Mutating a minibinder against a bacterial nucleotidyltransferase domain protein

The target was a nucleotidyltransferase domain-containing protein from a Chloroflexota bacterium.

Target sequence: MQSDASAMISEAKHAILEKAGKHVRLLVLYGSEARREATPESDIDLLVVLDVRDASAEQLMEDAVYDVMWKHGFPRLVSLCFMTAGDFQRQSQRGYSFVRNVEEEGIVLWQAA

Starting binder sequence: SPLSVEEMRRILEEAAARPGTSISEVKALGREMLRAMKDPEAAKEIYRVLTEILKEMQDREAANAAQ

All structures and binding effects described here were predicted by computation, and none was measured.

The first design carried A43G, in the binder's third helix, and gave a predicted gain. Ala43 had rested against the target's Tyr66 and Trp70, whereas glycine only grazed Tyr66. The binder's Arg48 now reached the target's Gln59, so removing the methyl group may have let the helix settle differently. This became the working design.

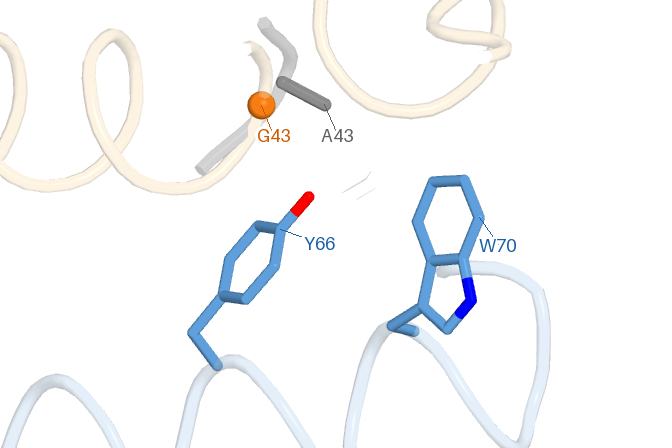
A43G beside the target's Tyr66 and Trp70, with the old side chain in gray, the new one in orange and target residues in blue. Throughout, dashed lines are the polar contacts of just the one model drawn; the text counts only contacts that most of the models share.

L34D, in the second helix, caused a large predicted loss. Leu34 had lain against the target's Phe74, and with aspartate no reliable complex was modelled. Burying a charge beside an aromatic ring was probably costly. Leucine stayed.

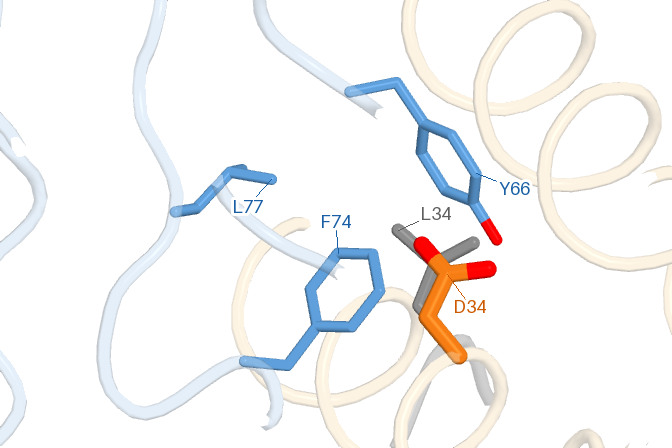
L34D with the target's Tyr66, Phe74 and Leu77.

With K44S, in the third helix, came a large predicted loss. Lys44 had touched the target's Asp63 and Tyr66 and formed a salt bridge with Asp67. Serine kept the Tyr66 contacts but reached neither aspartate, suggesting that a long, positive side chain mattered here. The mutation was dropped.

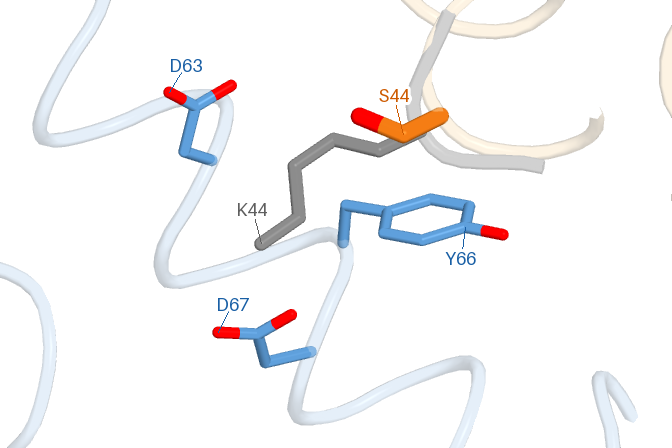
K44S with the target's Asp63, Tyr66 and Asp67.

L34V left predicted binding essentially unchanged. Valine preserved the contact with the target's Phe74 and added Tyr66, although the binder's Tyr47 lost a hydrogen bond to the target's Glu62. A smaller hydrophobic residue thus seemed acceptable, but the working design kept leucine.

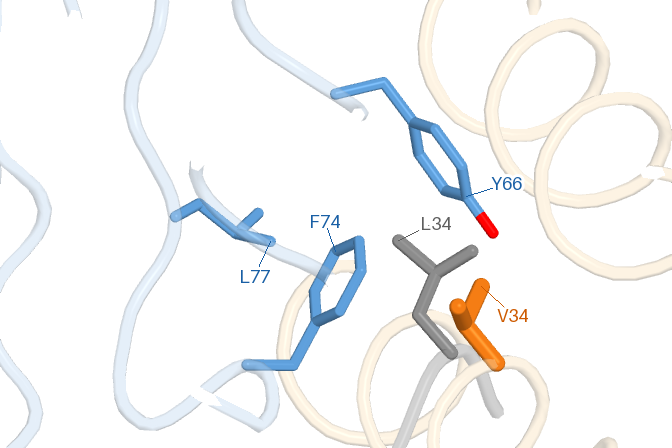
L34V with the target's Tyr66, Phe74 and Leu77.

Pairing K44E with L50I in the third helix produced a large predicted loss, and neither was kept. Glu44 put a negative charge near the target's Asp63 and Asp67, while Ile50 gave up leucine's faint contact with the target's Leu77. Repulsion was the likely explanation, though the two effects were not separated.

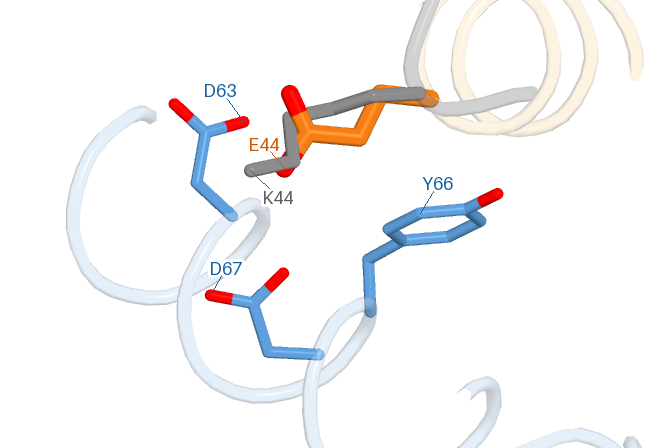
K44E with the target's Asp63, Tyr66 and Asp67.

G43L, K44Y and Y47K, all in the third helix, together brought a large predicted loss. No dependable pose emerged. The design added bulk at position 43, removed the Lys44 salt bridge and replaced Tyr47, which had lain across the target's Glu62, Tyr66 and Met69 and hydrogen-bonded to the Val78 backbone. Any of these could have contributed, and all were discarded.

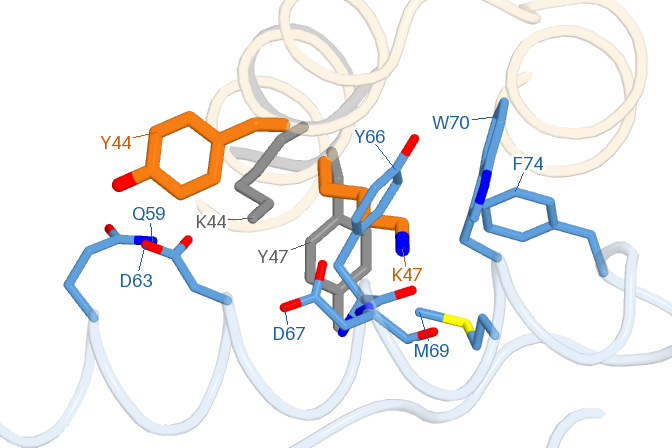
Y47K and K44Y laid onto the earlier design's pose, with target residues including Asp63, Tyr66, Asp67 and Met69.

The combination of K27D, in the second helix, and K44A was rejected after a large predicted loss. Each lysine had formed a salt bridge, Lys27 with the target's Asp43 and Lys44 with Asp67. The binding pose became uncertain, plausibly because both attractions vanished and Asp27 brought a like charge toward Asp43.

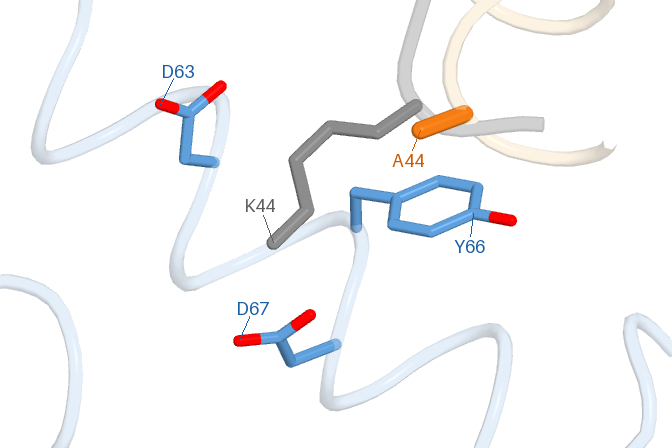
K44A with the target's Asp63, Tyr66 and Asp67.

R31L, in the second helix, yielded a predicted gain. In the working design, Arg31 had touched only the target's Leu77, without a salt bridge. Leucine contacted both Leu77 and Phe74, and the binder's Lys27 also came to rest on Leu77. A nonpolar side chain apparently suited this hydrophobic patch, and Leu31 was carried forward.

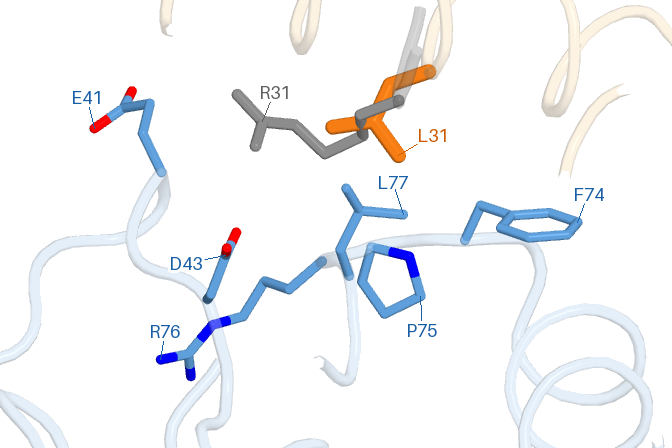
R31L with target residues including Phe74, Pro75, Arg76 and Leu77.

Introducing K27Q with T51N, in the third helix, led to a predicted gain. Gln27 traded a salt bridge to the target's Asp43 for hydrogen bonds to Asp43, Asp45 and Ser79. Where Thr51 had made no lasting contact, asparagine hydrogen-bonded to the target's Glu62 and Leu80 backbone. The binder's Tyr47 lost its bond to Glu62 but packed more widely. Amides both donate and accept hydrogen bonds, which may have suited these sites, though neither mutation was tested alone. Both entered the working design.

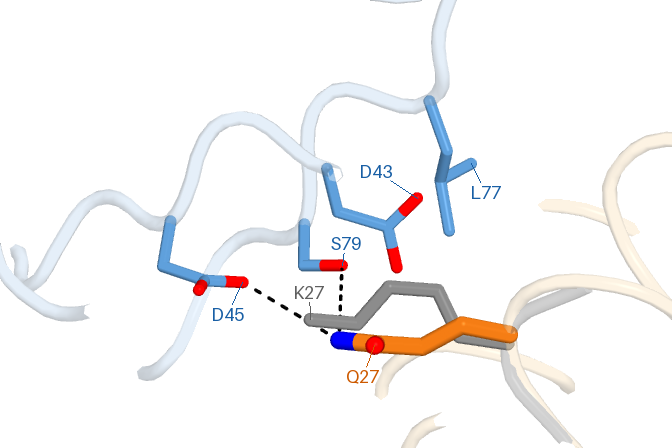
K27Q with the target's Asp43, Asp45, Leu77 and Ser79, with the old binder laid onto the new pose.

A large predicted loss followed L31Q. Glutamine hydrogen-bonded to the backbone of the target's Phe74 and Pro75 and still touched Arg76 and Leu77, but it no longer packed against Phe74. The new bonds apparently could not replace leucine's hydrophobic contact, so Leu31 remained.

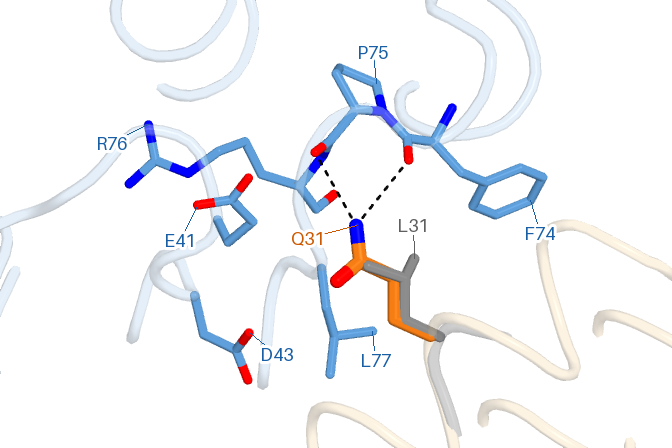
L31Q with target residues including Phe74, Pro75, Arg76 and Leu77.

R35Q, in the second helix, made no appreciable difference to predicted binding and was not adopted. Arg35 had packed on the target's Phe74 and hydrogen-bonded to the backbone there and at Pro75. Glutamine kept only the Phe74 bond, which suggested that the positive charge was dispensable.

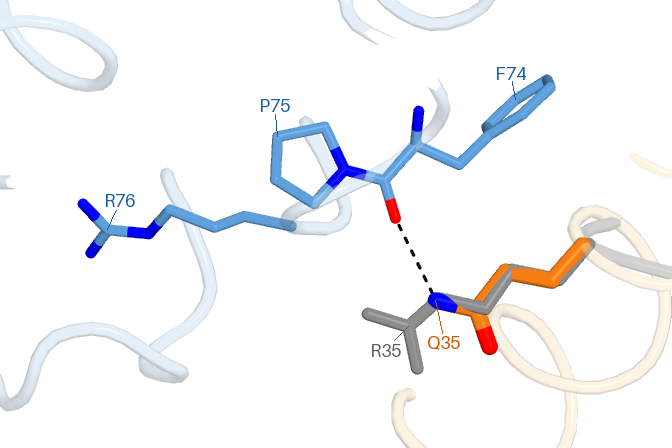
R35Q with the target's Phe74, Pro75 and Arg76.

Q27H and L31Y, combined with A62R late in the third helix, gave a large predicted loss. His27 lost glutamine's contacts with the target's Asp45 and Leu77, while Arg62 reached the target's Gln91 and Phe98. Tyr31 hydrogen-bonded to the backbone of the target's Phe74 and Pro75 as the binder's Arg35 lost those bonds, hinting at competition. The binder's Asn51 also let go of the target's Glu62. No single cause could be assigned, and all three were dropped.

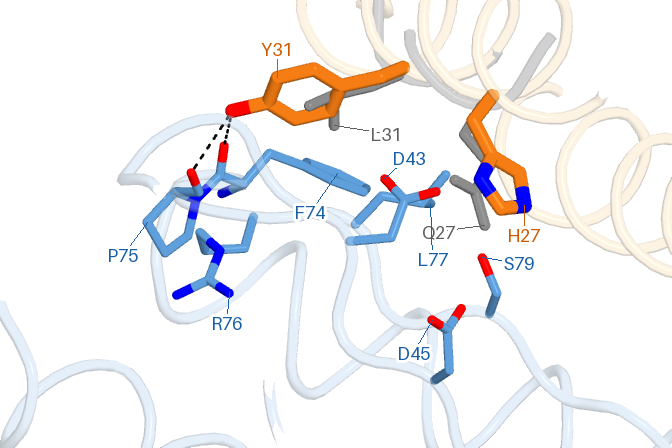
Q27H and L31Y with target residues including Asp43, Asp45, Phe74, Pro75 and Leu77.

Predicted binding held about level with K55T, in the third helix. Lys55 had leaned on the target's Cys81, whereas threonine only brushed Leu80, Cys81 and Phe82. This contact seemed to contribute little, and the working design retained lysine.

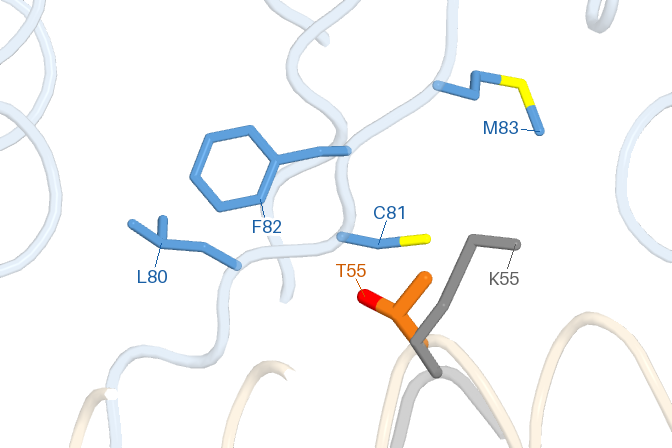
K55T with the target's Leu80, Cys81, Phe82 and Met83.

K44W resulted in a large predicted loss. Tryptophan hydrogen-bonded to the target's Asp63 and packed on Tyr66 but could not supply the salt bridge to Asp67. The binder also shifted, and its Gln27 lost contact with the target's Asp45, Leu77 and Ser79. Bulk seemed no substitute for charge, and Lys44 stayed.

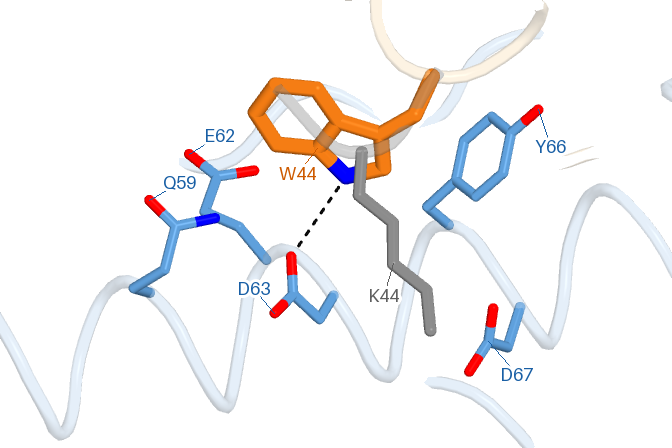
K44W with the target's Gln59, Glu62, Asp63, Tyr66 and Asp67.

Q58I, A62S and A65D, toward the end of the third helix, delivered a predicted gain. Ile58 stayed against the target's Phe98 but gave up glutamine's hydrogen bond to Tyr30. Where the alanines had hardly touched the target, Ser62 hydrogen-bonded to the backbone of Ser97 and Phe98, and Asp65 bonded to Ser97. Together they may have anchored the helix end, outweighing a lost bond between the binder's Gln27 and the target's Ser79. All three joined the working design.

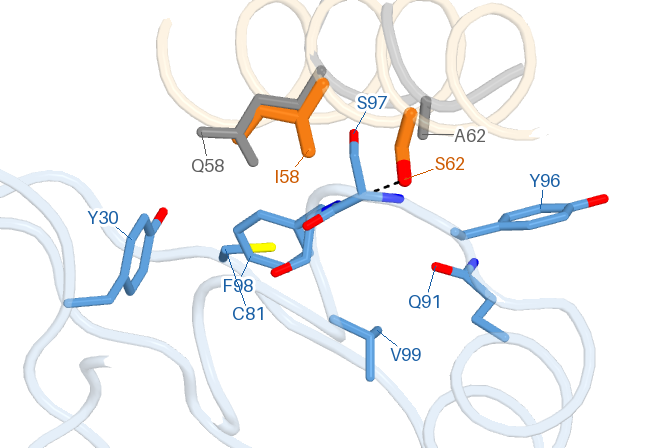
A62S and Q58I with target residues including Tyr30, Tyr96, Ser97 and Phe98.

A66N, near the binder's C terminus, was neutral for predicted binding. Alanine and asparagine both rested on the target's Tyr96, and the amide found no hydrogen-bond partner on the target. Alanine was kept.

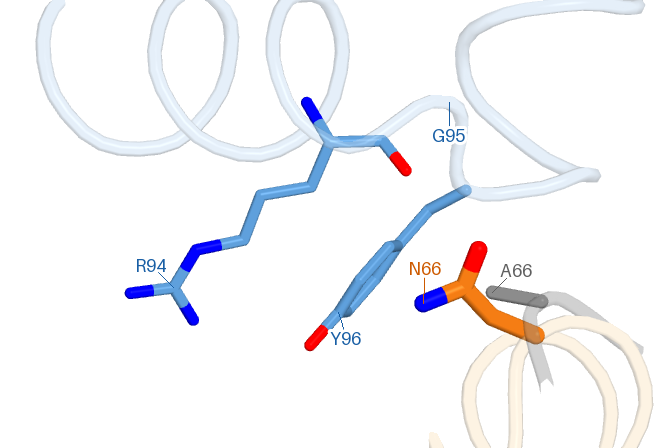
A66N with the target's Arg94, Gly95 and Tyr96.

Combining R35Y, the loop mutation K38F and Y47E caused a large predicted loss. No credible pose was found. Arg35 had bonded to the target's backbone, Lys38 had just grazed its Trp70, and Tyr47 had contacted its Glu62, Val65, Tyr66, Met69, Leu77 and Val78. Glutamate probably suited that largely hydrophobic pocket poorly, but its effect was not isolated. None was retained.

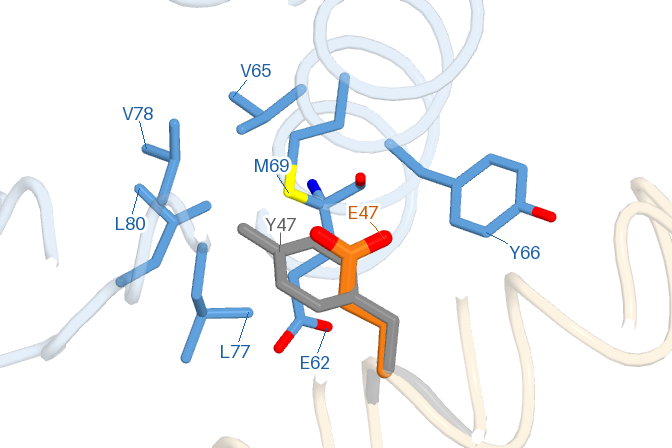
Y47E laid onto the earlier design's pose, with target residues including Glu62, Val65, Tyr66, Met69 and Leu77.

The best design therefore combined K27Q, R31L, A43G, T51N, Q58I, A62S and A65D. It showed a large predicted gain over the starting binder, and its interface was modelled with confidence.

Final binder sequence: SPLSVEEMRRILEEAAARPGTSISEVQALGLEMLRAMKDPEAGKEIYRVLNEILKEMIDRESANDAQ

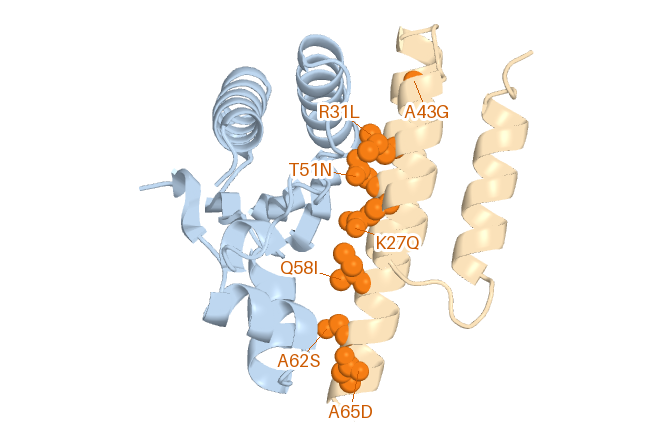
The final complex, with the target in pale blue, the binder in pale orange and side chains that differ from the start as orange spheres.

Against this target, the predictions favored a hydrophobic core with polar anchors around it. The binder's Leu31 and either leucine or valine at 34 covered the target's Phe74 and Leu77 patch, while Tyr47 sat among the target's Val65, Tyr66 and Met69, and glycine was preferred to alanine at 43. Lys44 supplied a positive charge beside the target's Asp63 and Asp67. Mutations tested only in groups supported amides at 27 and 51, facing the target's Asp43, Asp45 and Glu62, and Ile58, Ser62 and Asp65 along its Ser97 and Phe98. Binder positions 35, 55 and 66 each tolerated a neutral polar substitute. The predictions argued against glutamine at 31, a negative charge at 34 and every tested replacement of Lys44, and, less directly, against exchanging Tyr47 for a charged residue.